The starting design is a nanobody that sits against a bacterial DUF1643 domain-containing protein, using all three CDR loops and part of its framework.

Target sequence: MKSSAIFSEDRQYRYLLEREWDSTRPNVLFICMNPSIANETENDPTATRCINFAKSWGFGSLSMMNLYAYIDTYQKNMWNDDVDPVGVDNDIKIIEVAKKSDKVVVAWGNNVFHHRAKELFNKLSKENIELWCFKINKSGMPAHPLYQKGDTVLIKYEIT

Starting nanobody: EVQLVESGGGLVQPGGSLRLSCAASGSGFVIIKMAWYRQAPGKGRELVAGINFLGSIKYADSVKGRFTISRDNAKNTLYLQMNSLRPEDTAVYYCAFRLRDTVTRKLYTYWGQGTLVTVSS

Backbone model:
């Protein structure tokens, strides 16, 4: 499996995680809430779950990105007023990767500020990028991957 | 530009309850944190409760178990349910949103005008 990641210079932001297991198959992009421990070589439970879904759907590679690119492994800076949790390059990079992806899946869950989710949704819609999800929660937000059954099929996503 | 509309303050007896609300509207910003602060006469402004960008909540020790912060994400509205109120809870309560300007990318805090809560017999 080919593995890579893109971090900010100070490594406080992870903008992109990539995994490839079959270069002859299409790519899927997942947009989740925020990064965890996964890096250039290591996966976390969310990344592992998304890879397994991508394989089951017939994709050969996965890109993973987030609404908030900020890494807070030890929860020390979640309340620091000087932190921009999105990251300066995040939305530009999301649009660039989404345009190259064969399918874009949104899966950030209910805990996000809806204003932020709507901001990214509007940018992607302006670029005519079709969005998919596991399911639409009662909140209108797309479901997080960790809570989905292994046989889940994707549906189209529109924010309400 | 951002606008905040606060409501729910007033006079209440010790042991009583009040519910504060604060609705944000406008464009040109990303919401990073929502919080309630209070300022008693002659004292500095202190954090009462907050919700961060990951949805985690924290409370000042003096209000734990009595106050509940909540939000309506669809309406960008922040709430504070204040139960078992004490005279020492008397203060002007401010909602505060930590924001990022979408054009300049600068971080800033936008404060409500404040609502007075008085707890007395």
């Amino acid at each position: 499996m080919k593995s890579s990641a893109i971090f900010s210079e100070d490594r406080q932001y992870r903008y992109l995680l990539e995994r490839e297991w079959d270069s002859t198959r299409p790519n899927v992009l997942f947009i989740c809430m925020n990064p965890s421990i996964a890096n250039e070589t290591e996966n976390d439970p969310t990344a592992t779950r998304c890879i397994n879904f991508a394989k089951s759907w017939g994709f050969g590679s996965l890109s993973m990105m987030n609404l908030y690119a900020y890494i807070d492994t030890y929860q020390k800076n979640m309340w620091n007023d000087d932190v921009d949790p999105v990251g300066v390059d995040n939305d530009i990079k999301i649009i660039e990767v989404a345009k190259k992806s064969d399918k874009v899946v949104v899966a950030w869950g209910n805990n996000v500020f809806h204003h932020r989710a709507k901001e990214l949704f509007n940018k992607l819609s302006k670029e005519n990028i079709e969005l998919w999800c596991f399911k639409i929660n009662k909140s209108g937000m797309p479901a997080h991957p960790l809570y989905q059954k292994g046989d889940t099929v994707l549906i189209k996503y529109e924010i309400t | 530009e951002v606008q905040l509309v606060e409501s729910g303050g007033g006079l209440v007896q010790p042991g009583g309850s009040l519910r504060l609300s604060c609705a944000a509207s406008g464009s040109g910003f990303v919401i990073i944190k929502m919080a309630w602060y209070r300022q008693a006469p002659g004292k500095g402004r202190e954090l009462v409760a907050g919700i961060n960008f990951l949805g985690s909540i924290k409370y000042a020790d003096s209000v734990k178990g009595r106050f509940t912060i909540s939000r309506d994400n669809a309406k960008n509205t922040l709430y504070l349910q204040m139960n078992s109120l004490r005279p020492e809870d008397t203060a002007v309560y401010y909602c505060a949103f930590r924001l990022r300007d979408t054009v300049t990318r600068k971080l800033y805090t936008y404060w409500g005008q404040g609502t007075l809560v008085t707890v007395s017999s």

Numbering is sequential along each chain, with no antibody scheme. Every structure here is computed, and every binding outcome is inferred from those structures without measurement.

CDR1 and framework residues Arg71 and Asn73 lie along the target's Asn111 to Arg116 stretch. CDR2 rests on target Met78 and Trp79, while CDR3 follows the acidic loop around target Asp81 and Asp84. Each round edits the parent, meaning the best design so far.

## Round 1: G26Q + G55Y

Set against the parent, G26Q + G55Y is predicted to bind less well and is dropped. In CDR1, Gln26 only grazes target His115. In CDR2, Gly55 hardly reaches target Asn111, whereas Tyr55 lies against Asn111, Val112 and Phe113 and hydrogen-bonds to the Val112 backbone. Meanwhile, binder Phe29 loses its packing on target His115, and binder Leu107 on target Val83. These losses may outweigh the new contacts.

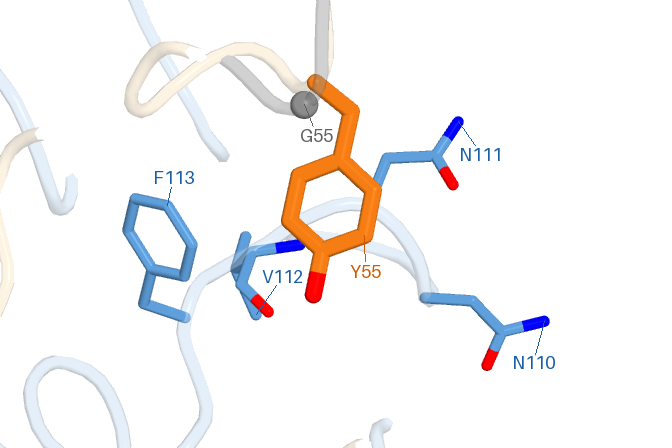
G55Y beside target Asn110 to Phe113, with the old side chain gray, the new one orange and target residues blue. In every panel, a dashed line is a polar contact in that particular model; the text goes by what most predictions agree on, which may be fewer bonds.

## Round 2: K33R + I51T

If K33R + I51T is applied, predicted binding stays flat, so the parent stands. Arg33 in CDR1 keeps the lysine's packing on target Trp79 and its salt bridge to Asp81, as suits another long, positive side chain. Position 51 in CDR2 only skims the target as either isoleucine or threonine.

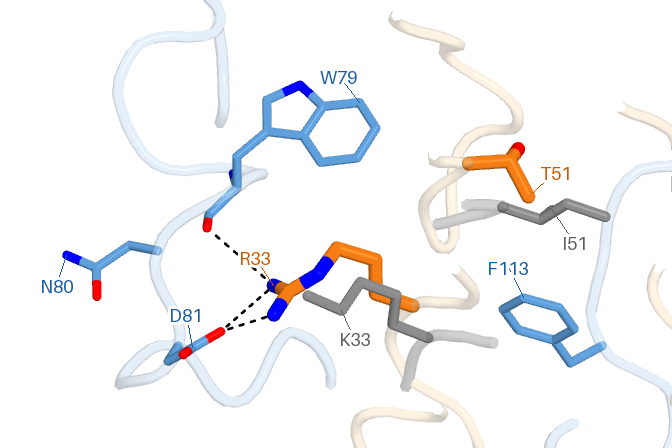
K33R + I51T with target Trp79, Asn80, Asp81 and Phe113.

## Round 3: G55L

Taken alone, G55L is expected to bind about as tightly as the parent and is not kept. Unlike glycine, leucine covers target Asn111, Val112 and Phe113, much as tyrosine does. Filling this space evidently offers little by itself.

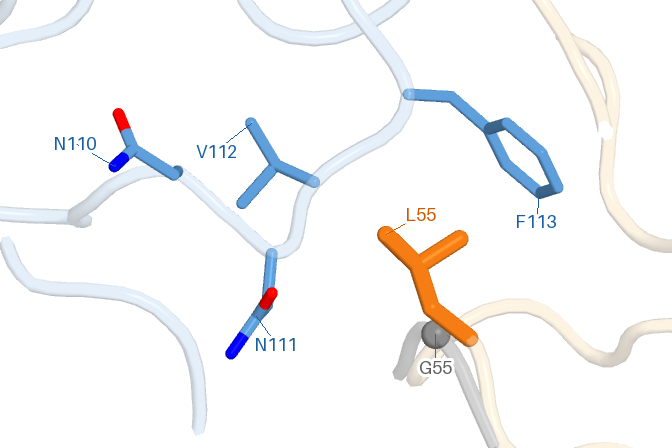
G55L with target Asn110 to Phe113.

## Round 4: L107V

Versus the parent, L107V binds equally well in the prediction and is set aside. Leu107 in CDR3 rests on target Asp82, Val83 and Asp84, but the shorter valine only brushes Asp82. Binder Lys33 also loses its salt bridge. New contacts elsewhere, including binder Val30 against target Pro85 and Val86, may compensate.

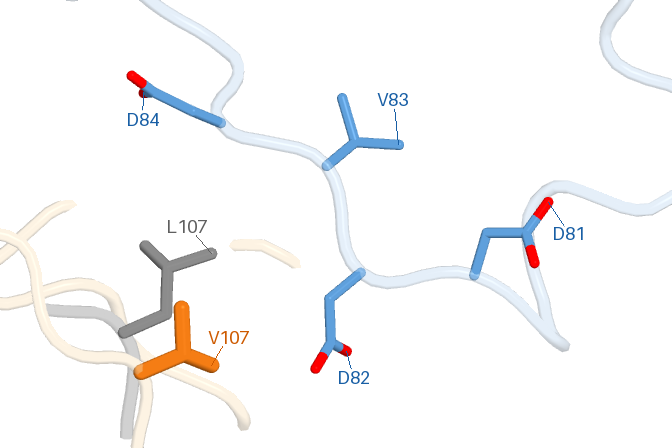
L107V with target Asp81 to Asp84.

## Round 5: I57L + K58R + R98K

I57L + K58R + R98K seems not to matter for predicted binding, and the parent stays. In CDR2, position 57 remains marginal and Arg58 lies on target Trp79 as the lysine does. In CDR3, Lys98 loses the arginine's packing and backbone hydrogen bond at target Asp81. A new salt bridge from binder Arg105 to target Asp84 may offset this.

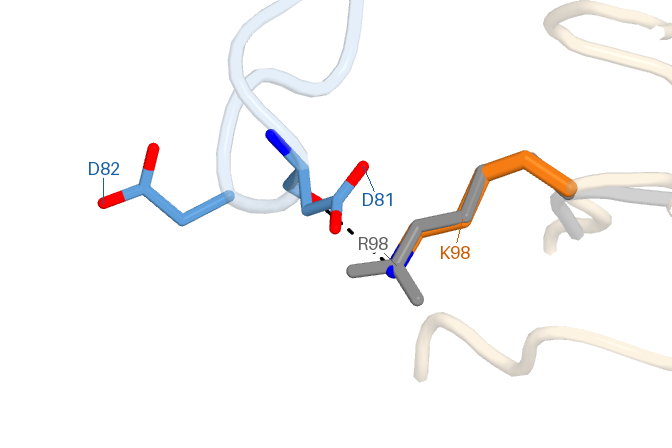
R98K with target Asp81 and Asp82.

## Round 6: N52T

The modelled binding of N52T is indistinguishable from the parent's, so it is not adopted here. Asn52 in CDR2 touches target Trp79, and threonine reaches Met78 as well. Its methyl group suits these nonpolar neighbors, but brings no net gain.

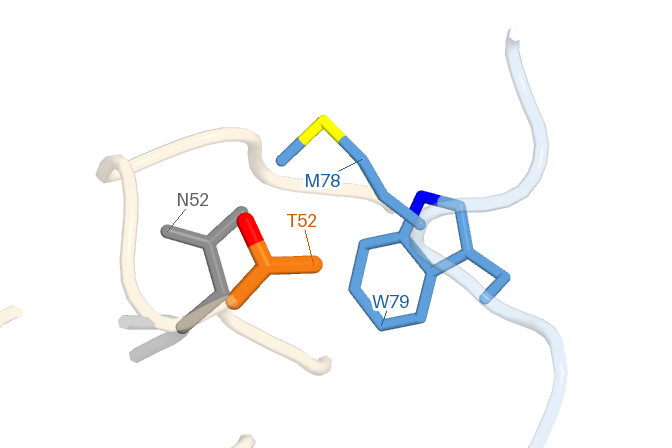
N52T with target Met78 and Trp79.

## Round 7: I32V + K58R

With I32V + K58R applied, predicted binding goes up, and this variant becomes the parent. Val32 in CDR1 still sits on target Pro85, and Arg58 still sits on Trp79. The clearer change is at binder Asn73, which gains hydrogen bonds to the backbone of target Asn110 and His114. A slightly smaller residue at 32 may let the binder settle differently, but neither edit is tested alone.

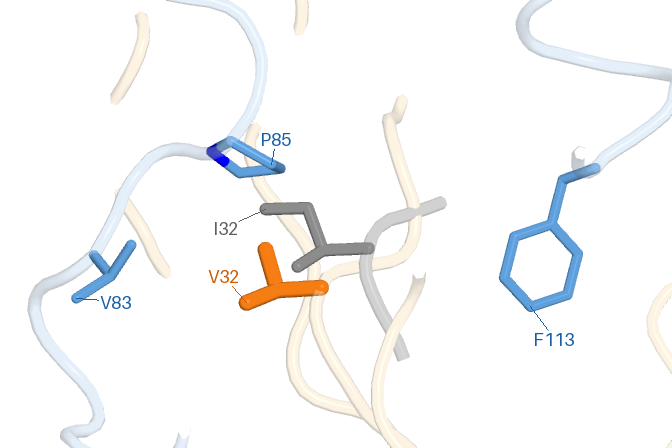
I32V with target Val83, Pro85 and Phe113.

## Round 8: V30N + N52T + R105L

Taken together, V30N + N52T + R105L is expected to bind more tightly than the parent and replaces it. In CDR1, Val30 touches target Val86, whereas Asn30 lies against His115 and Arg116 and hydrogen-bonds to Glu119, a polar patch suited to an amide. Thr52 again adds target Met78. Leu105 in CDR3 replaces arginine against target Val88, a natural hydrophobic pairing. The gain belongs to the combination.

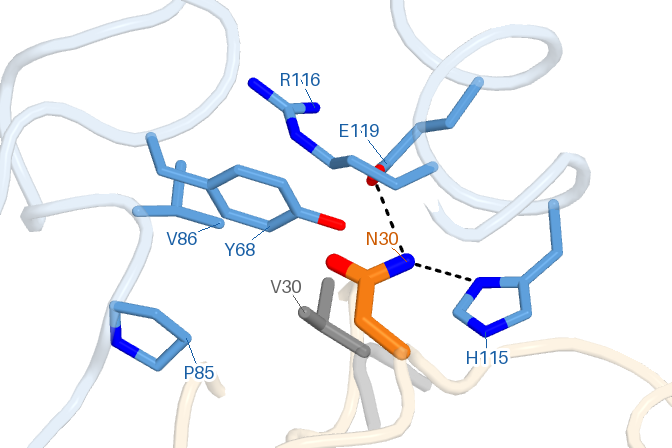
V30N with target Tyr68, Pro85, Val86, His115, Arg116 and Glu119.

## Round 9: K33H + T52V + F53M

Versus the parent, K33H + T52V + F53M is predicted to bind equally well and is not kept. His33 hydrogen-bonds to target Asp81 but gives up the lysine's salt bridge and Trp79 contacts. Val52 packs like the similarly shaped threonine. In CDR2, Met53 keeps the phenylalanine's contacts with target Tyr68 and Pro85 and trades Tyr70 for Phe113. Gains and losses may cancel.

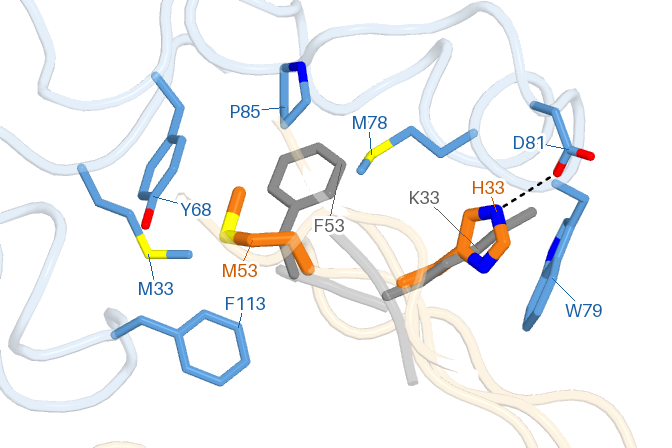
F53M and K33H with target residues including Tyr68, Trp79, Asp81, Pro85 and Phe113.

## Round 10: I31L + T102V

I31L + T102V seems to hurt predicted binding and is dropped. Ile31 in CDR1 touches target Phe113 and His115, with a backbone hydrogen bond to the latter; leucine keeps only Phe113. Val102 in CDR3 still meets target Glu119 but lacks threonine's hydroxyl beside that charge. A looser hold on His115 is a plausible cause, though either edit could contribute.

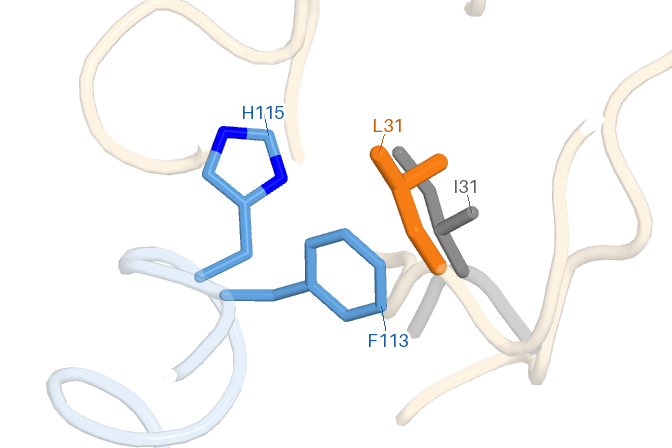
I31L with target Phe113 and His115.

## Round 11: R58S + R98Q + L107M

Set against the parent, R58S + R98Q + L107M shows no difference in computed binding, so nothing carries forward. Ser58 still touches target Trp79. Gln98 swaps the arginine's hold on target Asp81 for a hydrogen bond to Asp82, and Met107 keeps Val83 and Asp84 but leaves Asp82. Binder Lys33 loses its salt bridge too, so the acidic loop appears to tolerate different partners.

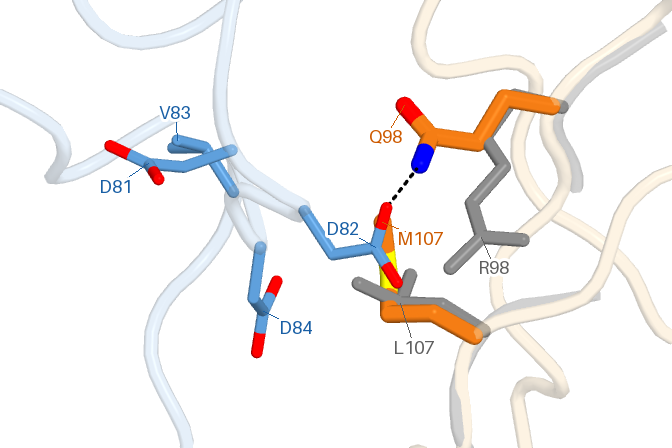
L107M and R98Q with target Asp81 to Asp84.

## Round 12: N30V + L54F + T102S

If N30V + L54F + T102S is applied, predicted binding stays level and the parent remains. Val30 gives up the hydrogen bond to target Glu119, while Ser102 forms one. In CDR2, Phe54 extends the leucine's contacts with target Asn34 and Met78 to Tyr70, Asp72 and Gln75. Asn30 is thus replaceable, at least alongside these edits.

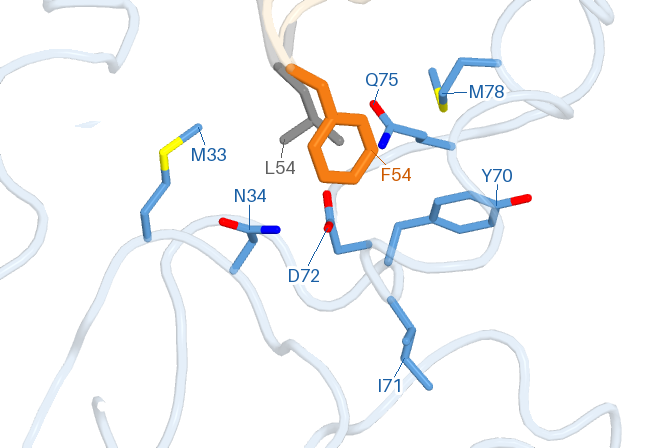
L54F with target residues including Asn34, Tyr70, Asp72, Gln75 and Met78.

## Round 13: F53V

On its own, F53V is expected to bind more tightly than the parent and becomes the new one. Valine keeps target Tyr68 and Pro85 and exchanges Tyr70 for Phe113. Binder Leu54 now reaches target Tyr68 and Tyr70, and binder Lys33 hydrogen-bonds to the target's Met78 backbone. Met53 touches the same residues as valine without a gain, albeit with other edits present. This suggests that a compact side chain helps by making room for its neighbors.

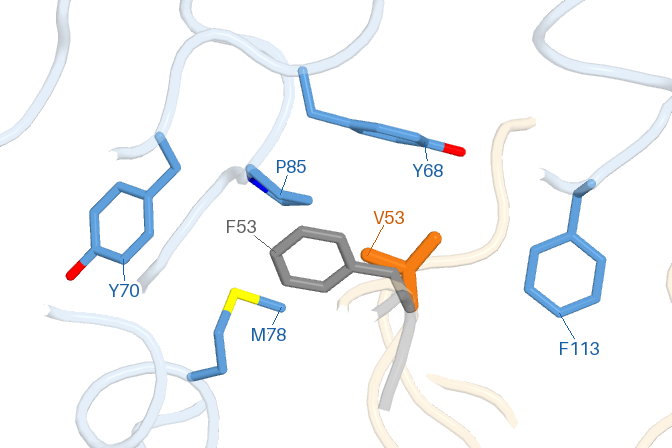
F53V with target Tyr68, Tyr70, Met78, Pro85 and Phe113.

## Round 14: N30Y + T52F + R100L

Versus the parent, N30Y + T52F + R100L is predicted to bind far worse and is dropped. No reliable placement emerges, so only the old contacts can guide us. Tyr30 replaces the amide bonded to target Glu119, Phe52 puts a large ring where threonine fits against Met78 and Trp79, and Leu100 in CDR3 removes the charge paired with Asp84. Crowding, the lost salt bridge or both could be responsible.

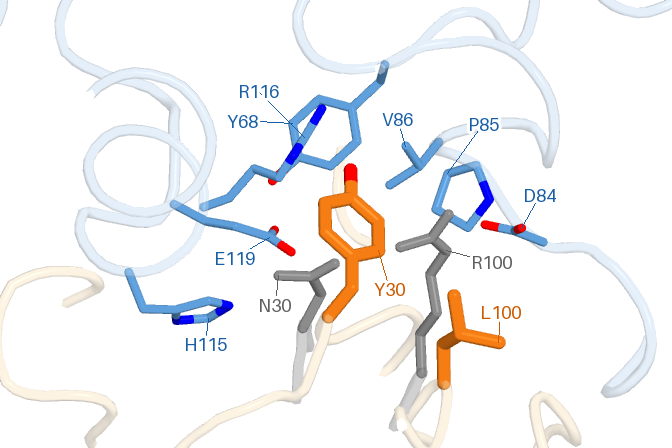
N30Y and R100L laid onto the parent's pose, with target residues including Asp84, Val86, His115 and Glu119.

## Round 15: T52S

T52S seems to make no difference to predicted binding, and threonine stays. Lacking the methyl group, serine keeps target Met78 but loses Trp79. Position 52 appears to accept a range of small side chains.

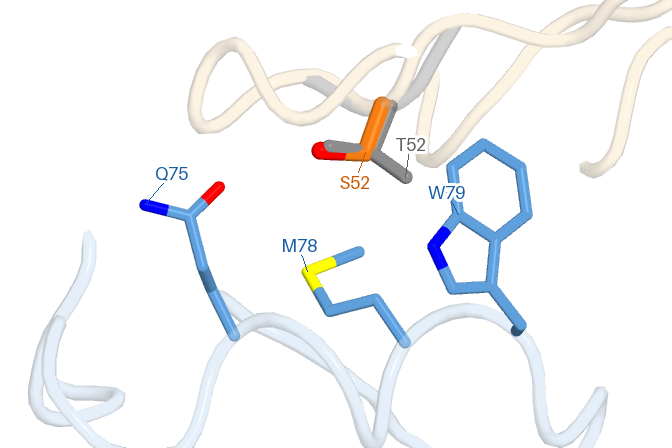
T52S with target Gln75, Met78 and Trp79.

## What the target wants

The best design comes from round 13 and carries V30N + I32V + N52T + F53V + K58R + R105L. Its interface is confidently modelled, and its predicted binding is far better than the starting design's.

Final nanobody: EVQLVESGGGLVQPGGSLRLSCAASGSGFNIVKMAWYRQAPGKGRELVAGITVLGSIRYADSVKGRFTISRDNAKNTLYLQMNSLRPEDTAVYYCAFRLRDTVTLKLYTYWGQGTLVTVSS

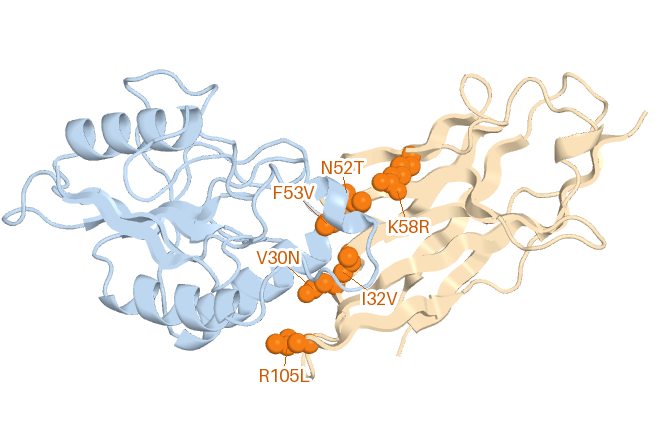
The final complex, with the target pale blue, the binder pale orange and side chains that differ from the start as orange spheres.

The predictions favor compact hydrophobic side chains at the center: binder Ile31, Val32 and Val53 against target Tyr68, Pro85, Phe113 and His115, with Leu54 alongside. The best-supported single choice is valine at 53. Around target Met78 and Trp79, they favor a small residue at binder position 52 and accept lysine or arginine at 33, which also reaches Asp81.

At the edges, the favored design pairs binder Asn30 with target Glu119, Arg100 with Asp84, and Leu105 with Val88, while framework Arg71 and Asn73 hydrogen-bond to the target backbone from Asn110 to His114. Binder positions 58, 98 and 107 look tolerant, and filling position 55 brings no predicted gain.

The predictions argue against combining aromatic rings at binder positions 30 and 52 with loss of the charge at 100, and suggest caution with edits that loosen CDR1 from target His115.